User: The target is an ECF sigma factor from unclassified Caudoviricetes: MDRGLIKYFWDCGDSQIIEFAMIRARLNRREKEAVSLLLDECYTQEKAAEVMDISVRNVQKIWYSAADKLLSIPWVVAYAKELKNK

The starting minibinder is: MSAEERLKELREGAEELIRDLAEELKESGDDEKYKLLNRVDVSGDSKEEYIKSIDKKIKALEYLDKKFNSIEYKLAIKLLERMKEIVEENQ

The predicted pose of the binder on its target:
């Protein structure tokens, strides 16, 4: 599954949909922080690592975990793919 | 992705949401609304029958959303509406 698909999902612009997805995926505190910094604030992984006070490698691992959790949800995948196809 | 593959994934997503909603209604003991939600399957031997079944399911979800005002009902409706658009585009 292409983790880049989450970028299209996040660009739906509906905070209620995004919030519901994060709750359904059971993202932990660090995962929520990482997706916010990378997708809402559009930080590089290096900048996000600085803000979170952890290594860049750890930011990437947290991002992979968050993205994989979101992509395990069928409605998230379906919605994101339709947004990508528009 | 082919229209058929897109429809399959949208259906899977919509069915996931509808199952969750049905479980909530069953747990709350709301038998009439549970029956309303499960009354129509999205199916059909023809394009027209398939679209009609989608519309019936959307109408049931819209009625329930008026009662509950829930993002989950709204998401299920969005996915079904997209399915209908794809079916209509692929005459």
């Amino acid at each position: 599954m292409d983790r880049g698909l989450i970028k299209y999902f996040w660009d739906c612009g509906d905070s209620q949909i995004i919030e519901f997805a994060m709750i359904r995926a059971r993202l932990n505190r660090r995962e929520k922080e990482a997706v916010s910094l990378l997708l809402d604030e559009c930080y590089t992984q290096e900048k996000a690592a600085e803000v979170m006070d952890i290594s860049v490698r750890n930011v990437q691992k947290i991002w992979y975990s968050a993205a994989d959790k979101l992509l395990s949800i069928p409605w998230v995948v379906a919605y994101a793919k339709e947004l990508k196809n528009k | 992705m082919s229209a058929e593959e897109r429809l399959k994934e949208l259906r899977e997503g919509a069915e996931e949401l509808i199952r969750d909603l049905a479980e909530e209604l069953k747990e709350s003991g709301d038998d009439e609304k549970y029956k309303l939600l499960n009354r129509v399957d999205v199916s059909g031997d023809s394009k027209e029958e398939y679209i009609k079944s989608i519309d019936k399911k959307i109408k049931a979800l819209e009625y329930l959303d008026k009662k509950f005002n829930s993002i989950e009902y709204k998401l299920a409706i969005k996915l079904l509406e997209r399915m209908k658009e794809i079916v209509e585009e692929n005459q």

Where do they meet?

Advisor: Binder helices 1 and 4 cover a largely helical site, where target Ile17, Phe20, Trp75 and Tyr79 offer hydrophobic surface and target Arg24, Lys81 and Glu82 form salt bridges. All structures and binding effects here come from computation rather than measurement. Each trial makes substitutions in the reference, the best binder so far.

User: What does R6N+I71Q do?

Advisor: Binder Arg6 pairs with target Glu82, and binder Ile71 rests against target Gln16, Ile17 and Phe20. The change is expected to reduce affinity sharply. Asn6 only grazes Glu82, Gln71 trades Phe20 for target Asp14, and binder Glu16 and Glu72 lose their bridges to target Arg24. Lost charge pairing and hydrophobic cover may both contribute.

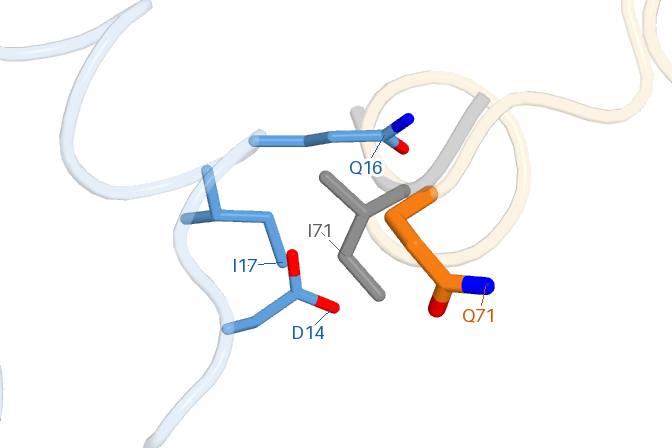
I71Q by target Asp14, Gln16 and Ile17, with the old binder overlaid on the new pose (old side chain gray, new orange, target blue). Each close-up shows one of several predicted models, with close polar atoms joined by dashes; only those that persist from model to model count as bonds in the text.

User: And E16S+V40I?

Advisor: Binder Glu16 bridges to target Arg24, touches Pro74 and hydrogen-bonds to the Trp75 backbone; binder Val40, in a loop, has no steady contact. This variant is far inferior by the score. Ser16 keeps only Pro74, probably because serine is short and uncharged, and a new bridge from binder Glu24 to Arg24 does not compensate.

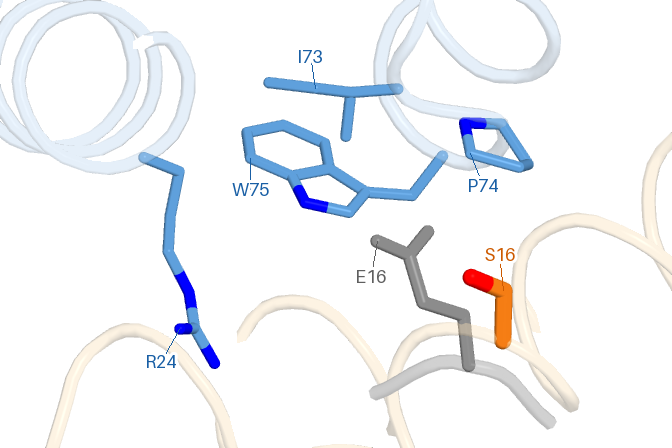
E16S beside target Arg24, Ile73, Pro74 and Trp75.

User: What about L17Q+E72D?

Advisor: Binder Leu17 lies against target Trp75, while binder Glu72 meets target Phe20 and Arg24. The pair is predicted to destabilize the complex greatly. No reliable pose emerges, so I can only infer that an amide suits the indole ring poorly or that aspartate lacks reach.

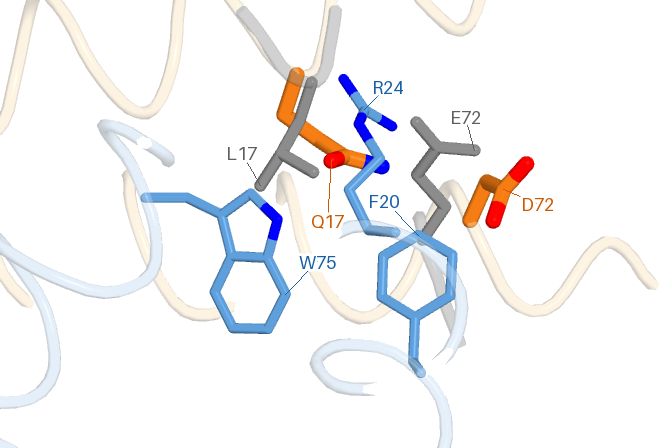
L17Q+E72D overlaid on the earlier pose, with target Phe20, Arg24 and Trp75.

User: How does E16S+L25F fare?

Advisor: Binder Glu16 engages target Arg24, Pro74 and Trp75, whereas binder Leu25 has no lasting contact. Affinity is expected to be much reduced. Ser16 again retains just Pro74, and binder Ile71 leaves target Gln16. The repeat with a different partner suggests that Glu16 matters.

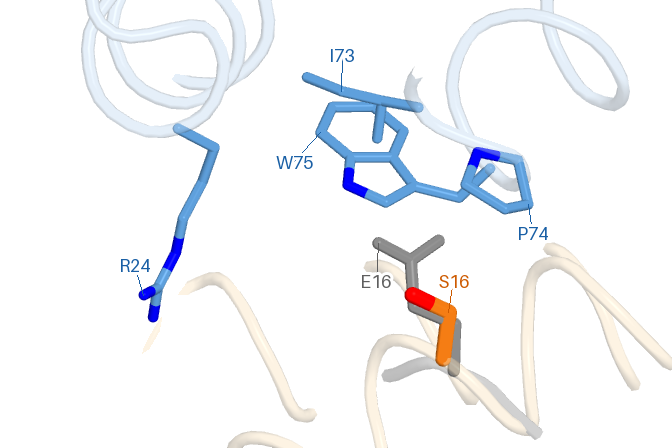
E16S with target Arg24, Ile73, Pro74 and Trp75.

User: And E9R+L17F+L75F?

Advisor: Binder Glu9 pairs with target Lys81. Both binder leucines touch target Trp75, with Leu75 also reaching target Ile17 and Phe20. By the score, the result is far inferior. Its placement is uncertain, but arginine might repel Lys81, and the rings might crowd the hydrophobic patch.

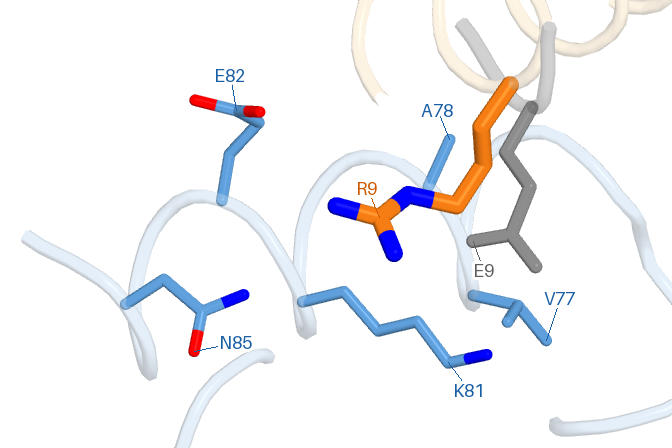
E9R near target Val77, Ala78, Lys81, Glu82 and Asn85.

User: What happens with L10W+L79F?

Advisor: Binder Leu10 contacts target Glu82, and binder Leu79 sits against target Trp75 and Tyr79. These substitutions are predicted to destabilize the complex severely. There is no dependable pose to inspect, though either aromatic could be too bulky.

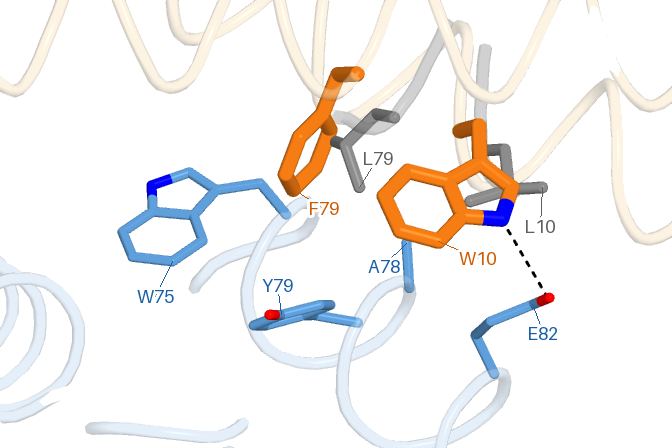
L10W+L79F among target Trp75, Ala78, Tyr79 and Glu82.

User: And L17F+I86K?

Advisor: Binder Leu17 leans on target Trp75, and binder Ile86 just brushes target Glu82. The combination is expected to reduce affinity greatly. The new contacts cannot be assigned, but a second loss involving binder Phe17 hints that a ring fits badly there.

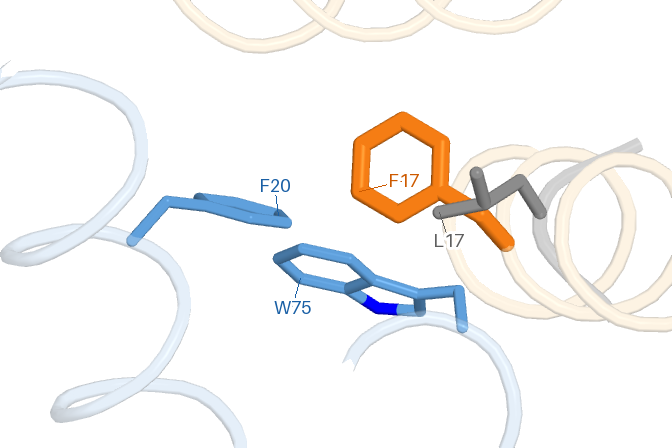
L17F beside target Phe20 and Trp75.

User: What about E12D+G13A+L79Y?

Advisor: Binder Glu12 and Gly13 graze target Pro74, Gly13 also skims target Trp75, and binder Leu79 meets target Trp75 and Tyr79. This design is far inferior by the score. With no trustworthy pose, crowding around Trp75 is only a possible explanation.

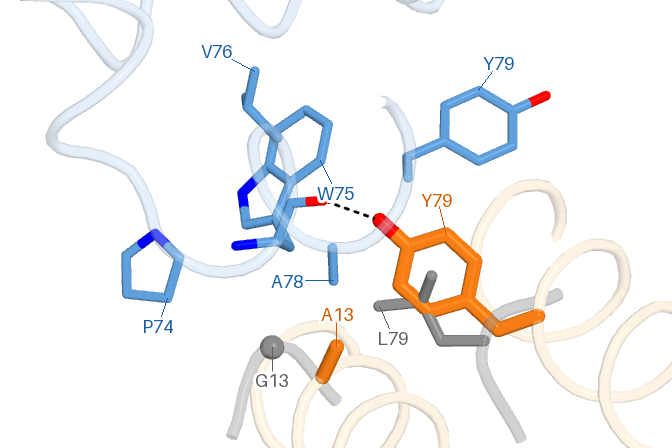
L79Y and G13A with target Pro74, Trp75, Val76, Ala78 and Tyr79.

User: And L75Y+L79V?

Advisor: Between them, these helix 4 leucines cover target Ile17, Phe20, Trp75 and Tyr79. Replacing them is predicted to destabilize the complex strongly. The binding geometry is unresolved; tyrosine may overfill one space while valine underfills the other.

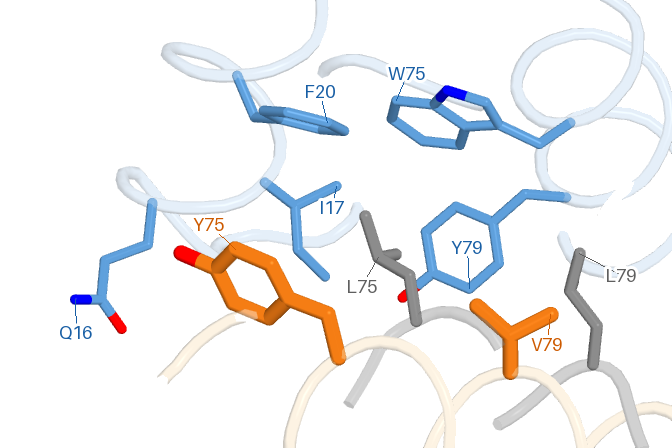
L75Y+L79V overlaid on the earlier pose, with target Gln16, Ile17, Phe20, Trp75 and Tyr79.

User: What does L17I+L75I+R82F do?

Advisor: Binder Leu17 touches target Trp75, binder Leu75 covers target Ile17, Phe20 and Trp75, and binder Arg82 bridges to target Glu82. The set is expected to enhance affinity and becomes the reference.

Both isoleucines keep the leucines' partners, while Phe82 lies against target Tyr79 and Glu82. Binder Lys78 also gains Tyr79, and binder Glu85 pairs with target Lys86. In exchange, binder Glu72 loses its bridge to target Arg24, and binder Glu9 and Leu79 lose packing against target Lys81 and Trp75, respectively. Better cover of Tyr79 plausibly outweighs this, though no substitution can be credited alone.

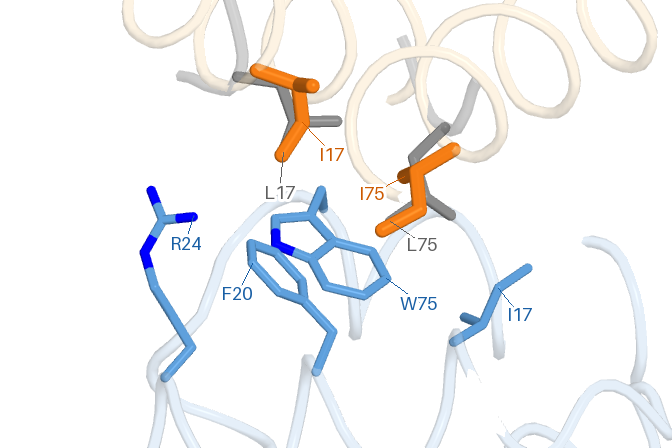
L75I and L17I with target Ile17, Phe20, Arg24 and Trp75.

User: And M1Q+E24Q?

Advisor: Binder Met1 rests on target Lys81; binder Glu24, in helix 1, has no steady partner. The variant is superior by the score, so both substitutions join the reference. Gln1 hardly reaches Lys81 and Gln24 stays unengaged, but binder Glu72 regains its bridge to target Arg24. The substituted residues' own contacts do not explain the gain.

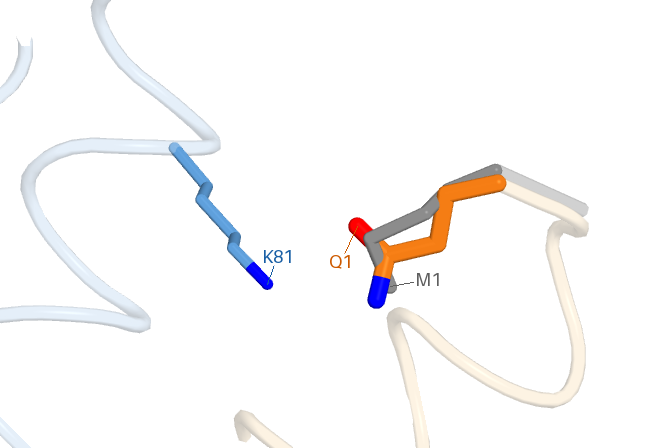
M1Q beside target Lys81.

User: How about Q1H+L10A+I86V?

Advisor: Binder Leu10 now contacts target Ala78 and Glu82, while binder Gln1 and Ile86 skim target Lys81 and Glu82, respectively. Affinity is expected to be sharply reduced. His1 has no steady contact, Ala10 and Val86 merely graze Glu82, and binder Glu72 loses its bridge. Alanine probably leaves a gap that leucine fills.

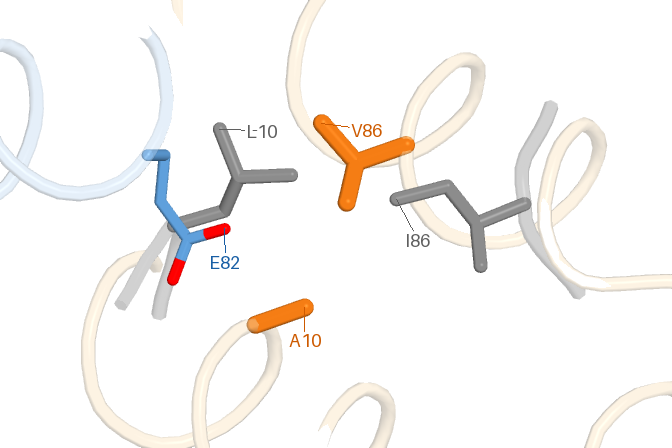
L10A and I86V near target Glu82, with the old binder overlaid on the new pose.

User: And E9M+E16S+L79Y?

Advisor: In the reference, binder Glu9 pairs with target Lys81, binder Glu16 hydrogen-bonds to the target Trp75 backbone, and binder Leu79 touches target Tyr79. The trio is predicted to destabilize the complex.

The pose shifts. Met9 meets target Ala78, Lys81 and Glu82, and Ser16 touches Trp75. The new tyrosine contacts target Ile17, Trp75 and Tyr79 and hydrogen-bonds to the Trp75 backbone. However, binder Ile71 leaves target Ile17 and Phe20, and binder Leu10 leaves Ala78, so the new contacts may come at the cost of better ones.

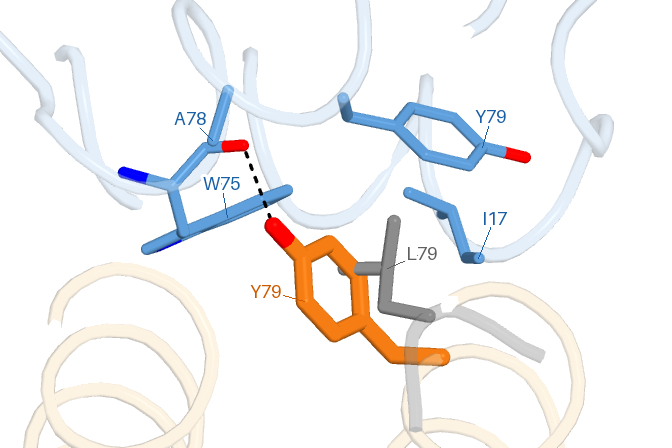
L79Y among target Ile17, Trp75, Ala78 and Tyr79, with the old binder overlaid on the new pose.

User: What about G13Y+E72P+L79V?

Advisor: Binder Gly13 brushes target Trp75, binder Glu72 engages target Phe20 and Arg24, and binder Leu79 meets target Tyr79. By the score this is far inferior. No pose is reliable, but tyrosine could clash, proline could distort helix 4, and valine could fall short.

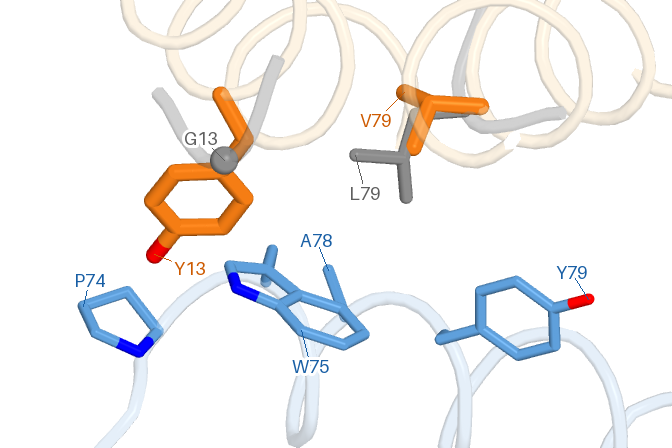
G13Y and L79V with target Pro74, Trp75, Ala78 and Tyr79.

User: And Q1H+E16R+D20Q?

Advisor: Binder Gln1 skims target Lys81, binder Glu16 bonds to the target Trp75 backbone, and binder Asp20 pairs with target Arg24. The change is expected to reduce affinity greatly. His1, Arg16 and Gln20 make only glancing contact with target Lys81, Pro74 and Arg24, respectively. The surroundings of Arg24 appear to prefer acidic partners.

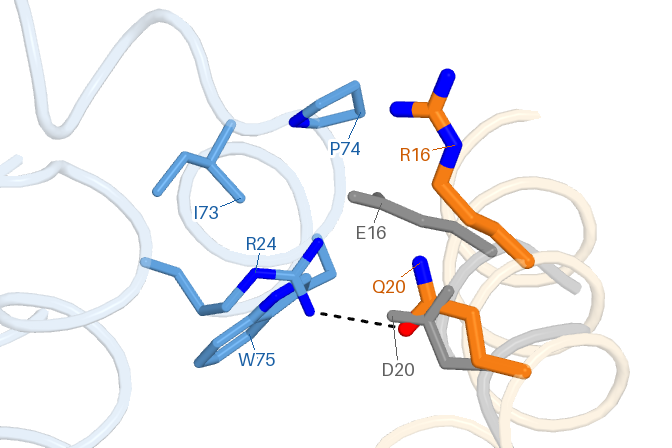
E16R and D20Q by target Arg24, Ile73, Pro74 and Trp75.

User: What does R6S+L10A+F82I do?

Advisor: Binder Arg6, Leu10 and Phe82 all contact target Glu82; Leu10 also touches target Ala78, and Phe82 target Tyr79 and Lys86. The complex is predicted to be heavily destabilized. Ser6 disengages, Ala10 scarcely reaches Ala78, and Ile82 keeps only Glu82. Binder Ile75 and Leu79 lose packing too, and binder Glu85 approaches the like-charged Glu82. The smaller side chains probably leave this end poorly supported.

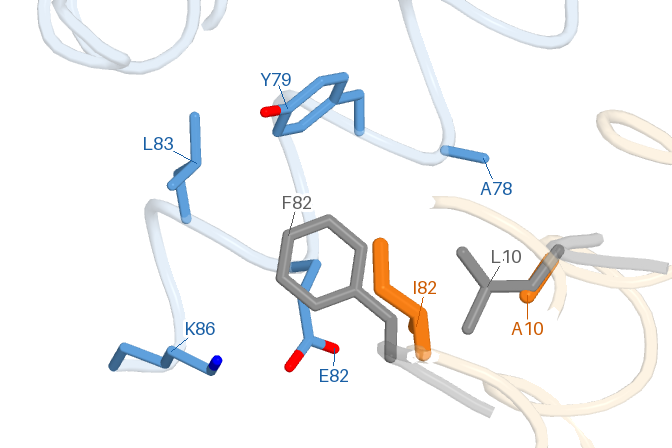
F82I and L10A among target Ala78, Tyr79, Glu82, Leu83 and Lys86.

User: Which design is best overall?

Advisor: The one carrying M1Q+L17I+E24Q+L75I+R82F, which is far superior to the start by the score and has a confidently predicted interface: QSAEERLKELREGAEEIIRDLAEQLKESGDDEKYKLLNRVDVSGDSKEEYIKSIDKKIKALEYLDKKFNSIEYKIAIKLLEFMKEIVEENQ

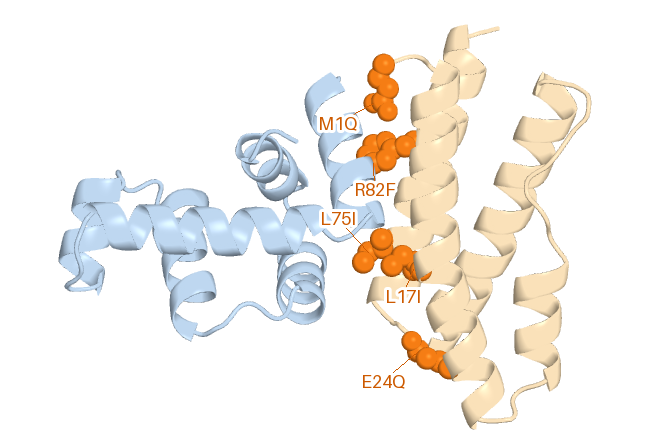
The whole final complex, with the target pale blue, the binder pale orange and the substituted side chains as orange spheres.

User: What does this target want from a binder?

Advisor: The predictions favor medium-sized aliphatic side chains at binder positions 17, 71, 75 and 79, covering target Ile17, Phe20, Trp75 and Tyr79. They also favor binder Leu10 against target Ala78, and an aromatic ring at binder position 82 beside target Tyr79.

Around that core they favor complementary polar groups: binder Asp20 and Glu72 for target Arg24, binder Glu16 for the target Trp75 backbone, and binder Arg6, Glu9 and Glu85 for target Glu82, Lys81 and Lys86, respectively.

They disfavor aromatics at binder positions 10, 13, 17, 75 and 79, polar replacements at 17 and 71, smaller residues at 6, 10 and 79, and removing the acids at 16 and 20. Because every trial combines substitutions, each preference for a single position remains an inference.